The target is a HEAT repeat protein from Planctomycetia.

Target sequence: MIEWTGFPGLKGEIATVALEDKLVEWDGKSAEFLRDVYERSVEGEHFLDDLFPLLTEPKFQTAATWLLKRHLDEGHSISGTQKAALIRSLKSLDDWESKLHALQCLPHLSITRGQAKPTAVFLRHCLQEKNKFVRAWAYGGFHLLSEQHEDYREEATERIAWAVEHESPSIRARIRQVRRTR

Starting minibinder sequence: GDDFDDDDDDNDDDERFEKLLKKLKKLLKKMIKKLRKGKNVDDLEEELDQLMYKLFFFYNEFGDVKMFETFQDELDDLEFEFQDLEDDDDDDSD

Modelled complex:
Amino acid sequence: MIEWTGFPGLKGEIATVALEDKLVEWDGKSAEFLRDVYERSVEGEHFLDDLFPLLTEPKFQTAATWLLKRHLDEGHSISGTQKAALIRSLKSLDDWESKLHALQCLPHLSITRGQAKPTAVFLRHCLQEKNKFVRAWAYGGFHLLSEQHEDYREEATERIAWAVEHESPSIRARIRQVRRTR
Amino acid sequence: GDDFDDDDDDNDDDERFEKLLKKLKKLLKKMIKKLRKGKNVDDLEEELDQLMYKLFFFYNEFGDVKMFETFQDELDDLEFEFQDLEDDDDDDSD
């Protein structure tokens, strides 16, 4: 507990292990480990407040982006301030897993006009990635951005038309899936 | 959960993921065969879309990065063959 509550008599956890300390043991690969951390941490009153600083920490960003994606997949929302922080963190993501996790957050988000440009910059960088699933989700993300912001519709149409001719069936499958989601 | 970890089926989840991978590889090979015969693959795209959705869902829940990397290598090989055949469509008209 971060808040003073008179600790004797609290049920469950008298001294909460910080989220960062839970993540130190991660092998960098196991999704089961991260799922267990999420399940133990999500009930904490300050889960998101503890999570968001980790998004820009190279040691923790892969785990932190996974946890955020899982949170949104579970139907939870984030605040406008937290959404802005996520969008600001996109340029700091280093590895393909962190990028993929962040791309997987986008279907859950309403992108404001001020957030559209940094989102598009991130998407353009992801379209150049070697990893085909990062590219697949980036095409999907461009489609979603263009549905929210007409200024990007021409670019999204052009990039998707190119992808239909030059990207692999699995990437095209993601594009079709995203176009079906309302 | 009261008395069991709902995730004690880790071996079963890995088997389900591997079965989905096998289904995807089989579907891609089927699509490749249709392209070699000069046929389109539009009727198989819905099945492909469903398999890709399921694979990403299971990867996000249960996947190991190593297993996913191996999957990507195998997928890359099959999809390269698929795209090579697509590029040859104009050459199939004898």

Every structure and binding effect described here is a computed prediction, and nothing has been measured.

The binder's Gln72, in helix 3, hydrogen-bonds to the target's Asn131 and rests against its Phe133. What does Q72R do?

Prediction: The mutation is expected to help, and this variant becomes the working design. Arg72 makes no lasting contact with the target. Elsewhere, the binder's Phe68 reaches target Asn131 and its Asn60 gains a backbone hydrogen bond to target Lys69, while its Leu75 leaves target Phe133. These shifts do not clearly explain the gain.

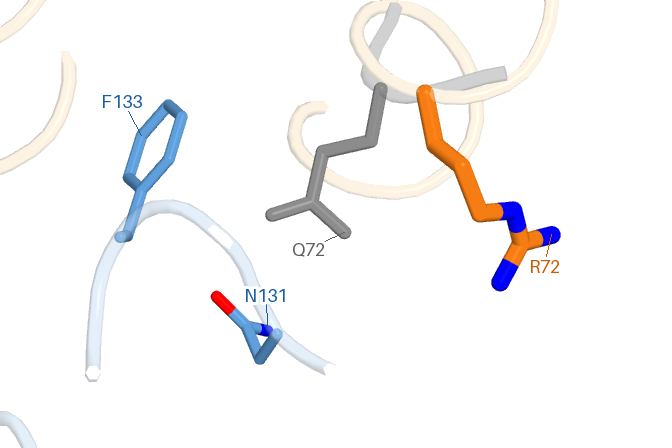
Q72R beside target Asn131 and Phe133, with the old side chain in gray, the new one in orange and target residues in blue. Each close-up shows one of several predicted models, with close polar atoms joined by dashes; the discussion ignores those that don't recur across predictions.

Farther along helix 3, Phe82 lies against the target's Pro169, and Glu86 forms a salt bridge with its Arg172. How do F82W and E86Q fare together?

Prediction: Predicted binding is much weaker. Trp82 spreads across target Ser168, Pro169 and Arg172, but Gln86 only grazes that arginine. The lost charge pair or the bulkier ring could be responsible.

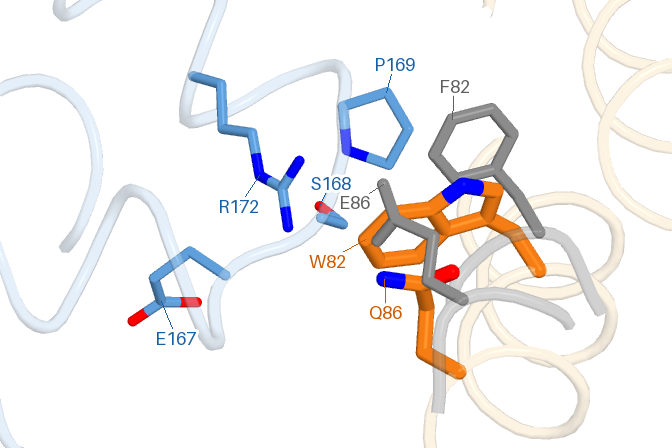
F82W and E86Q with target Glu167, Ser168, Pro169 and Arg172.

Asp49, in binder helix 2, sits against the target's Ala173 and pairs with its Arg176 and Arg180. What happens with D49N, which keeps the shape and removes the charge?

Prediction: The mutation is predicted to destabilize the complex greatly, and no reliable binding pose emerges. An amide can hydrogen-bond but cannot offset the charge of neighboring arginines, which probably accounts for the loss.

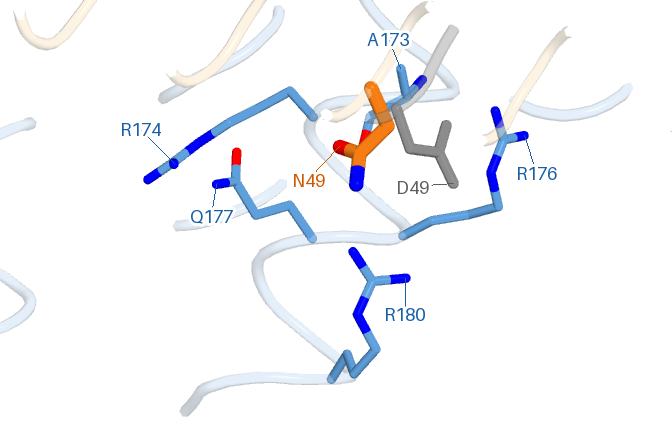
D49N with target Ala173, Arg174, Arg176, Gln177 and Arg180.

The binder's Asn60 hydrogen-bonds to target Lys69, Asp73 and Gln104, while its Phe68 nestles against target Trp96, Asn131 and Phe133. What follows from N60R with F68Y?

Prediction: The pair is predicted to be very damaging, leaving the binder's placement uncertain. Arginine may be too long and positive beside target Lys69, or the tyrosine hydroxyl may fit poorly in a largely aromatic patch. This variant cannot separate the two.

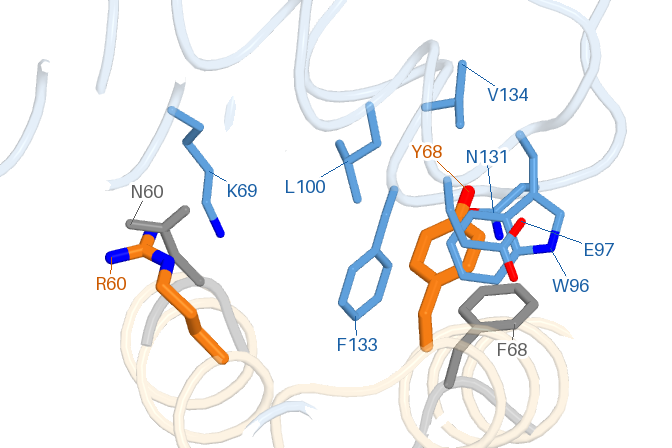
N60R and F68Y laid onto the earlier design's pose, with target residues including Lys69, Trp96, Asn131 and Phe133.

Glu79, in helix 3, forms a salt bridge with target Lys132 and hydrogen-bonds to target Ser168 and Ser170, including the backbone of Ser170. How does the shorter acid of E79D compare?

Prediction: Predicted binding is sharply reduced, with no dependable pose. The charge is unchanged, so reach probably matters: aspartate, one methylene shorter, may be unable to serve the lysine and the serines at once.

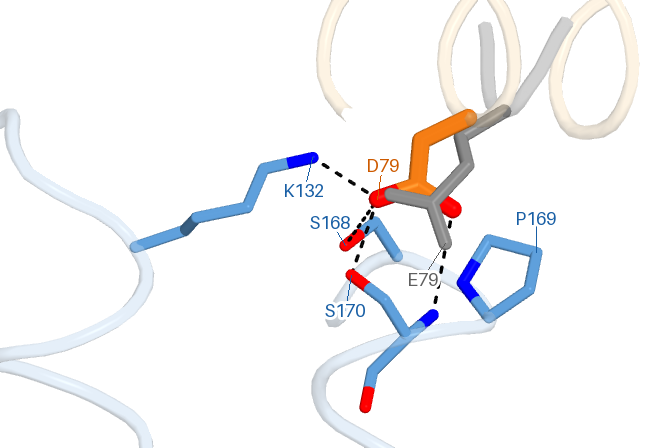
E79D with target Lys132, Ser168, Pro169 and Ser170.

One helical turn from Glu79, the binder's Gln83 hydrogen-bonds to the backbone of target His166 and Glu167. What if Q83A accompanies E79D?

Prediction: This variant is expected to hurt badly, and it yields no convincing pose. Alanine cannot make those side-chain hydrogen bonds, but E79D alone already does great harm, so the cost of Q83A is unknown.

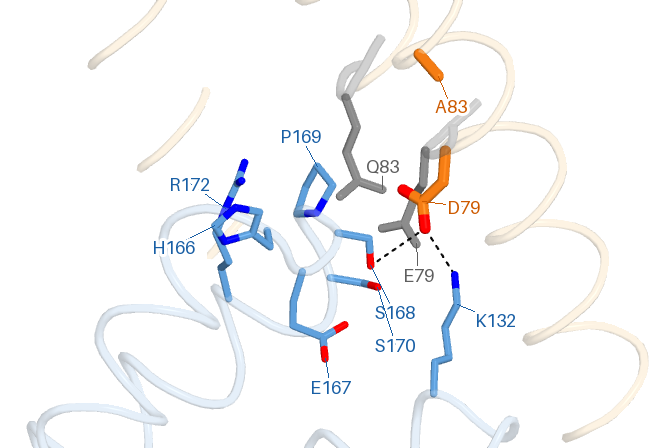
E79D and Q83A with target Lys132, His166 through Ser170, and Arg172.

The binder's Phe68 lies by target Trp96 and Phe133, and its Glu79 links target Lys132 to the serines. What is the effect of F68Y with E79N?

Prediction: Predicted binding is far weaker, and the pose is unresolved. Asparagine gives up both length and charge, consistent with a need for glutamate at position 79. The share due to F68Y remains unclear.

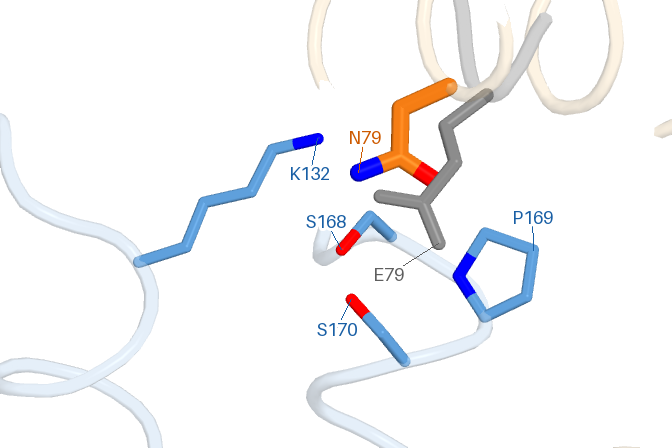
E79N laid onto the earlier design's pose, with target Lys132, Ser168, Pro169 and Ser170.

Glu45, in helix 2, leans on the target's Arg176 and forms a salt bridge with it. What comes of reversing its charge with E45K?

Prediction: The reversal is predicted to be highly damaging, with no trustworthy pose. Lysine likely turns attraction into repulsion along this arginine-rich target helix.

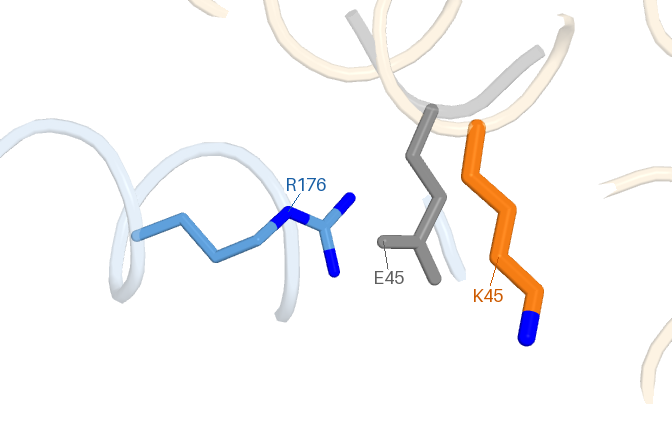
E45K laid onto the earlier design's pose, with target Arg176.

Also in helix 2, Leu48 touches target Pro169 and Ala173. Glu61 pairs with target Arg70 and makes a backbone hydrogen bond to target Arg35, but lies near the target's like-charged Asp73. What do L48W and E61D do?

Prediction: Together they are predicted to stabilize the complex, and both join Q72R in the working design. Trp48 covers target Pro169 and Ser170 and hydrogen-bonds to the proline's backbone, which a leucine side chain cannot do. Asp61 keeps its arginine partners and is no longer close to Asp73. Either change could underlie the gain.

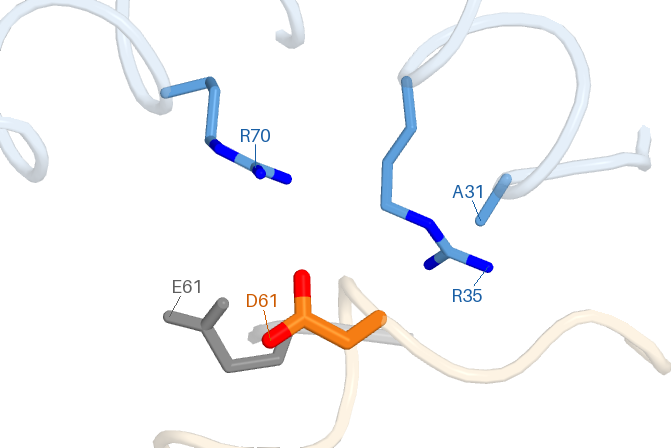
E61D with target Ala31, Arg35 and Arg70.

Asp13, in binder helix 1, forms a salt bridge with target Arg35, and the binder's Glu79 still holds target Lys132 and the serines. How does the working design respond to D13F with E79D?

Prediction: The combination is expected to hurt severely, and no firm pose is found. Shortening Glu79 may be explanation enough, although phenylalanine also removes a charge partner for target Arg35.

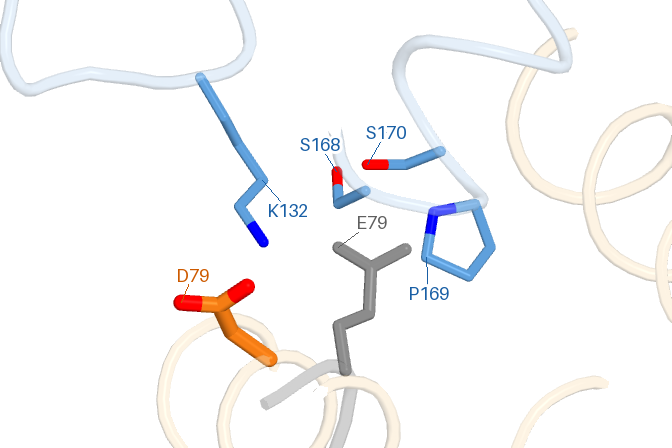
E79D laid onto the earlier design's pose, with target Lys132, Ser168, Pro169 and Ser170.

The binder's Asp49 now pairs with target Arg176, while its Asn60 touches target Lys69 and hydrogen-bonds to target Trp66 and Gln104. What about D49N with N60S?

Prediction: Predicted binding is greatly reduced, without a reliable pose. Serine may be too short to reach Gln104, but its effect cannot be separated from the loss of charge at position 49.

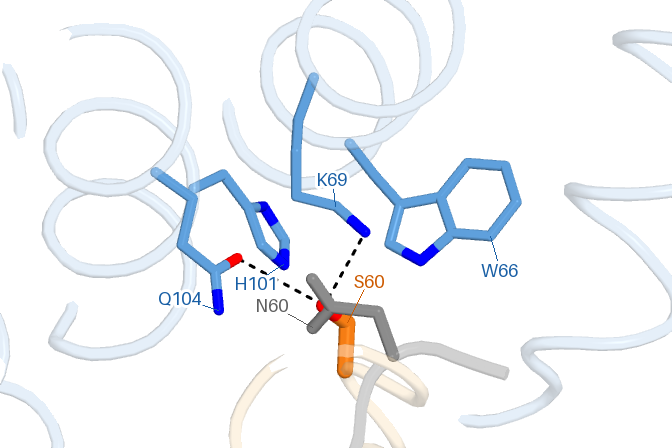
N60S with target Trp66, Lys69, His101 and Gln104.

With Trp48 as its neighbor, the binder's Asp49 contacts target Ala173 and Arg176. What does D49N alone do in this setting?

Prediction: It is again predicted to destabilize the complex severely, and the pose is uncertain. The tryptophan apparently does not make up for the missing salt bridge.

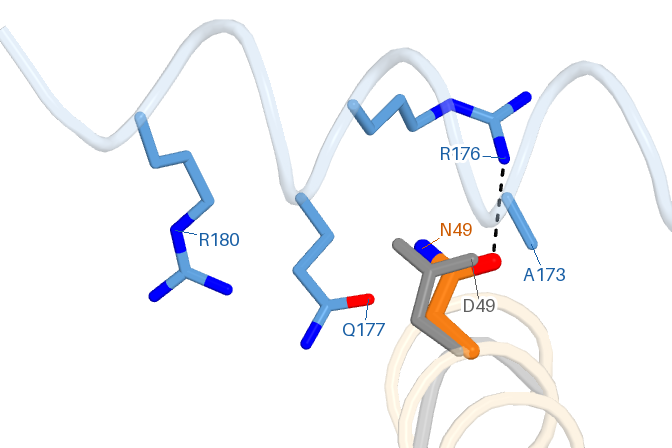
D49N with target Ala173, Arg176, Gln177 and Arg180.

The binder's Asp61 engages target Arg35 and Arg70, while Asp64, in the loop between helices 2 and 3, has no stable target partner. What results from D61E, which restores the starting residue, together with D64N?

Prediction: The pair is predicted to be advantageous, and both mutations enter the working design. Glu61 makes a backbone hydrogen bond to target Arg70, but loses the salt bridge and again approaches target Asp73. Asn64 only brushes target Lys29 and Ala31. Removing a loop charge may help, but the contacts offer no clear explanation.

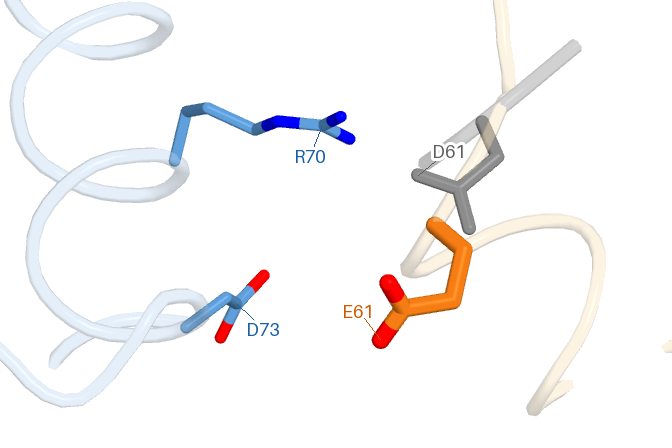
D61E with target Arg70 and Asp73, the old binder laid onto the new pose.

Asp10, in helix 1, pairs with target Arg35 while lying against the target's negative Glu32. The binder's Asp49 bridges target Arg176 and Arg180. How do D10T and D49N fare?

Prediction: Predicted binding is much weaker, with no dependable pose. Threonine would ease the repulsion from Glu32 but forfeit the pairing with Arg35. D49N could account for the result by itself.

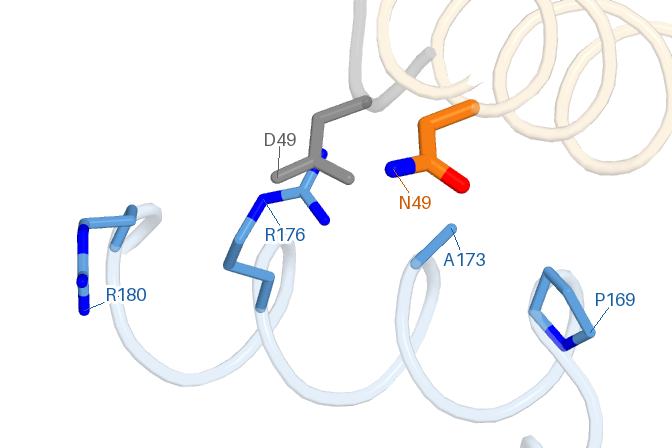
D49N with target Pro169, Ala173, Arg176 and Arg180.

In this working design, Asp13 still pairs with target Arg35, and Glu79 with target Lys132. What do D13F and E79D do here?

Prediction: They are predicted to be very damaging, and the binder finds no convincing position. This fits the inference that position 79 needs the reach of glutamate.

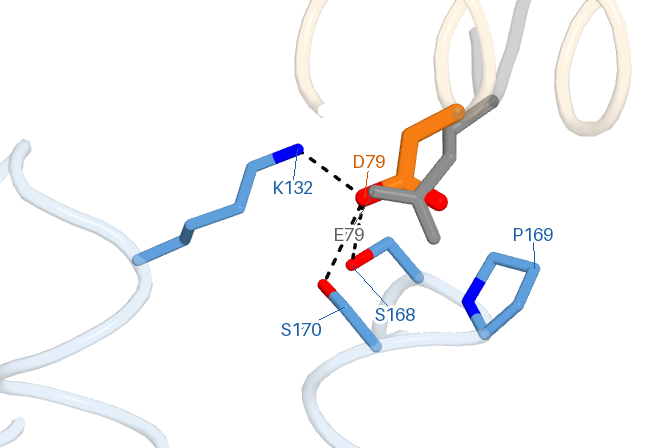
E79D with target Lys132, Ser168, Pro169 and Ser170.

What does D13F do on its own, replacing a binder salt bridge to target Arg35 with an aromatic ring?

Prediction: Predicted binding is reduced, though less drastically than when E79D comes with it. Phe13 finds no lasting target contact, so the salt bridge seems to be lost with nothing to replace it.

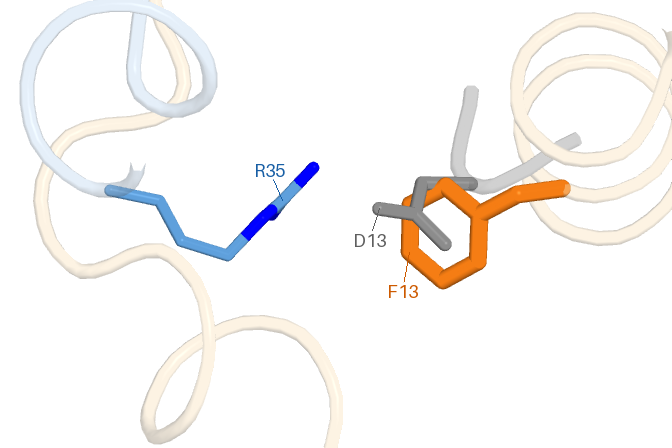
D13F with target Arg35.

The binder's Asp13 pairs with target Arg35, and its Asp49 with target Arg176 and Arg180. What happens when D13F and D49N remove both charges?

Prediction: The variant is expected to hurt, and the working design stands. Phe13 again has no steady partner, while Asn49 touches and hydrogen-bonds to target Arg176, probably a poor substitute for the salt bridges. The contacts do not explain why this variant keeps a pose and suffers less than the others carrying D49N.

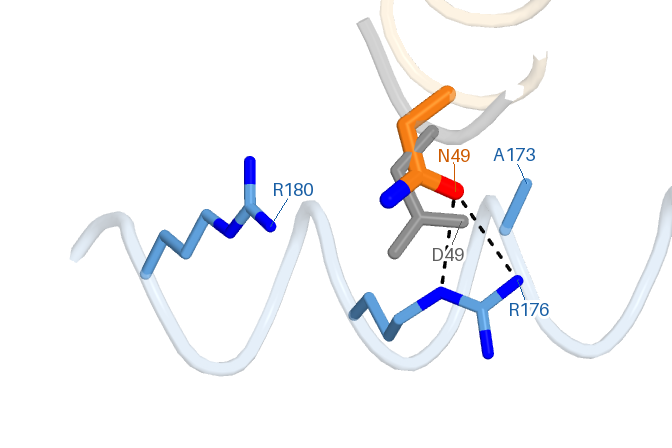
D49N with target Ala173, Arg176 and Arg180.

The best design overall carries L48W, D64N and Q72R, with position 61 back at glutamate. Its predicted binding is much stronger than that of the starting design, and its interface is modelled with confidence.

Final sequence: GDDFDDDDDDNDDDERFEKLLKKLKKLLKKMIKKLRKGKNVDDLEEEWDQLMYKLFFFYNEFGNVKMFETFRDELDDLEFEFQDLEDDDDDDSD

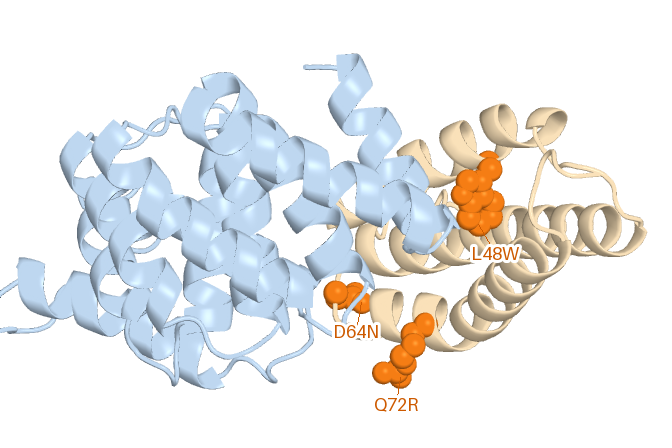
The whole final complex, with the target in pale blue, the binder in pale orange and the side chains that differ from the start as orange spheres.

For this target, the predictions favor well-placed acids around an aromatic center. The clearest preferences are for binder Glu79, long enough to join target Lys132 and Ser170, and for Glu45 and Asp49 facing the target's Arg176 and Arg180. Asp13 opposite target Arg35 appears to contribute more modestly. Binder Glu86 opposite target Arg172, Gln83 against the target backbone and the polar Asn60 look worth keeping, though each was changed only alongside another residue.

In the modelled center, the binder's Phe56, Tyr59, Phe68 and Phe71 gather around target Phe133, while its Trp48 and Phe82 rest on target Pro169. The predictions favor arginine over glutamine at position 72, for unclear reasons, and they support Trp48 and Asn64 only as parts of paired mutations. They argue against shortening Glu79, neutralizing Asp49, putting a positive charge at position 45, or trading the salt bridge at position 13 for a ring with nothing to rest on.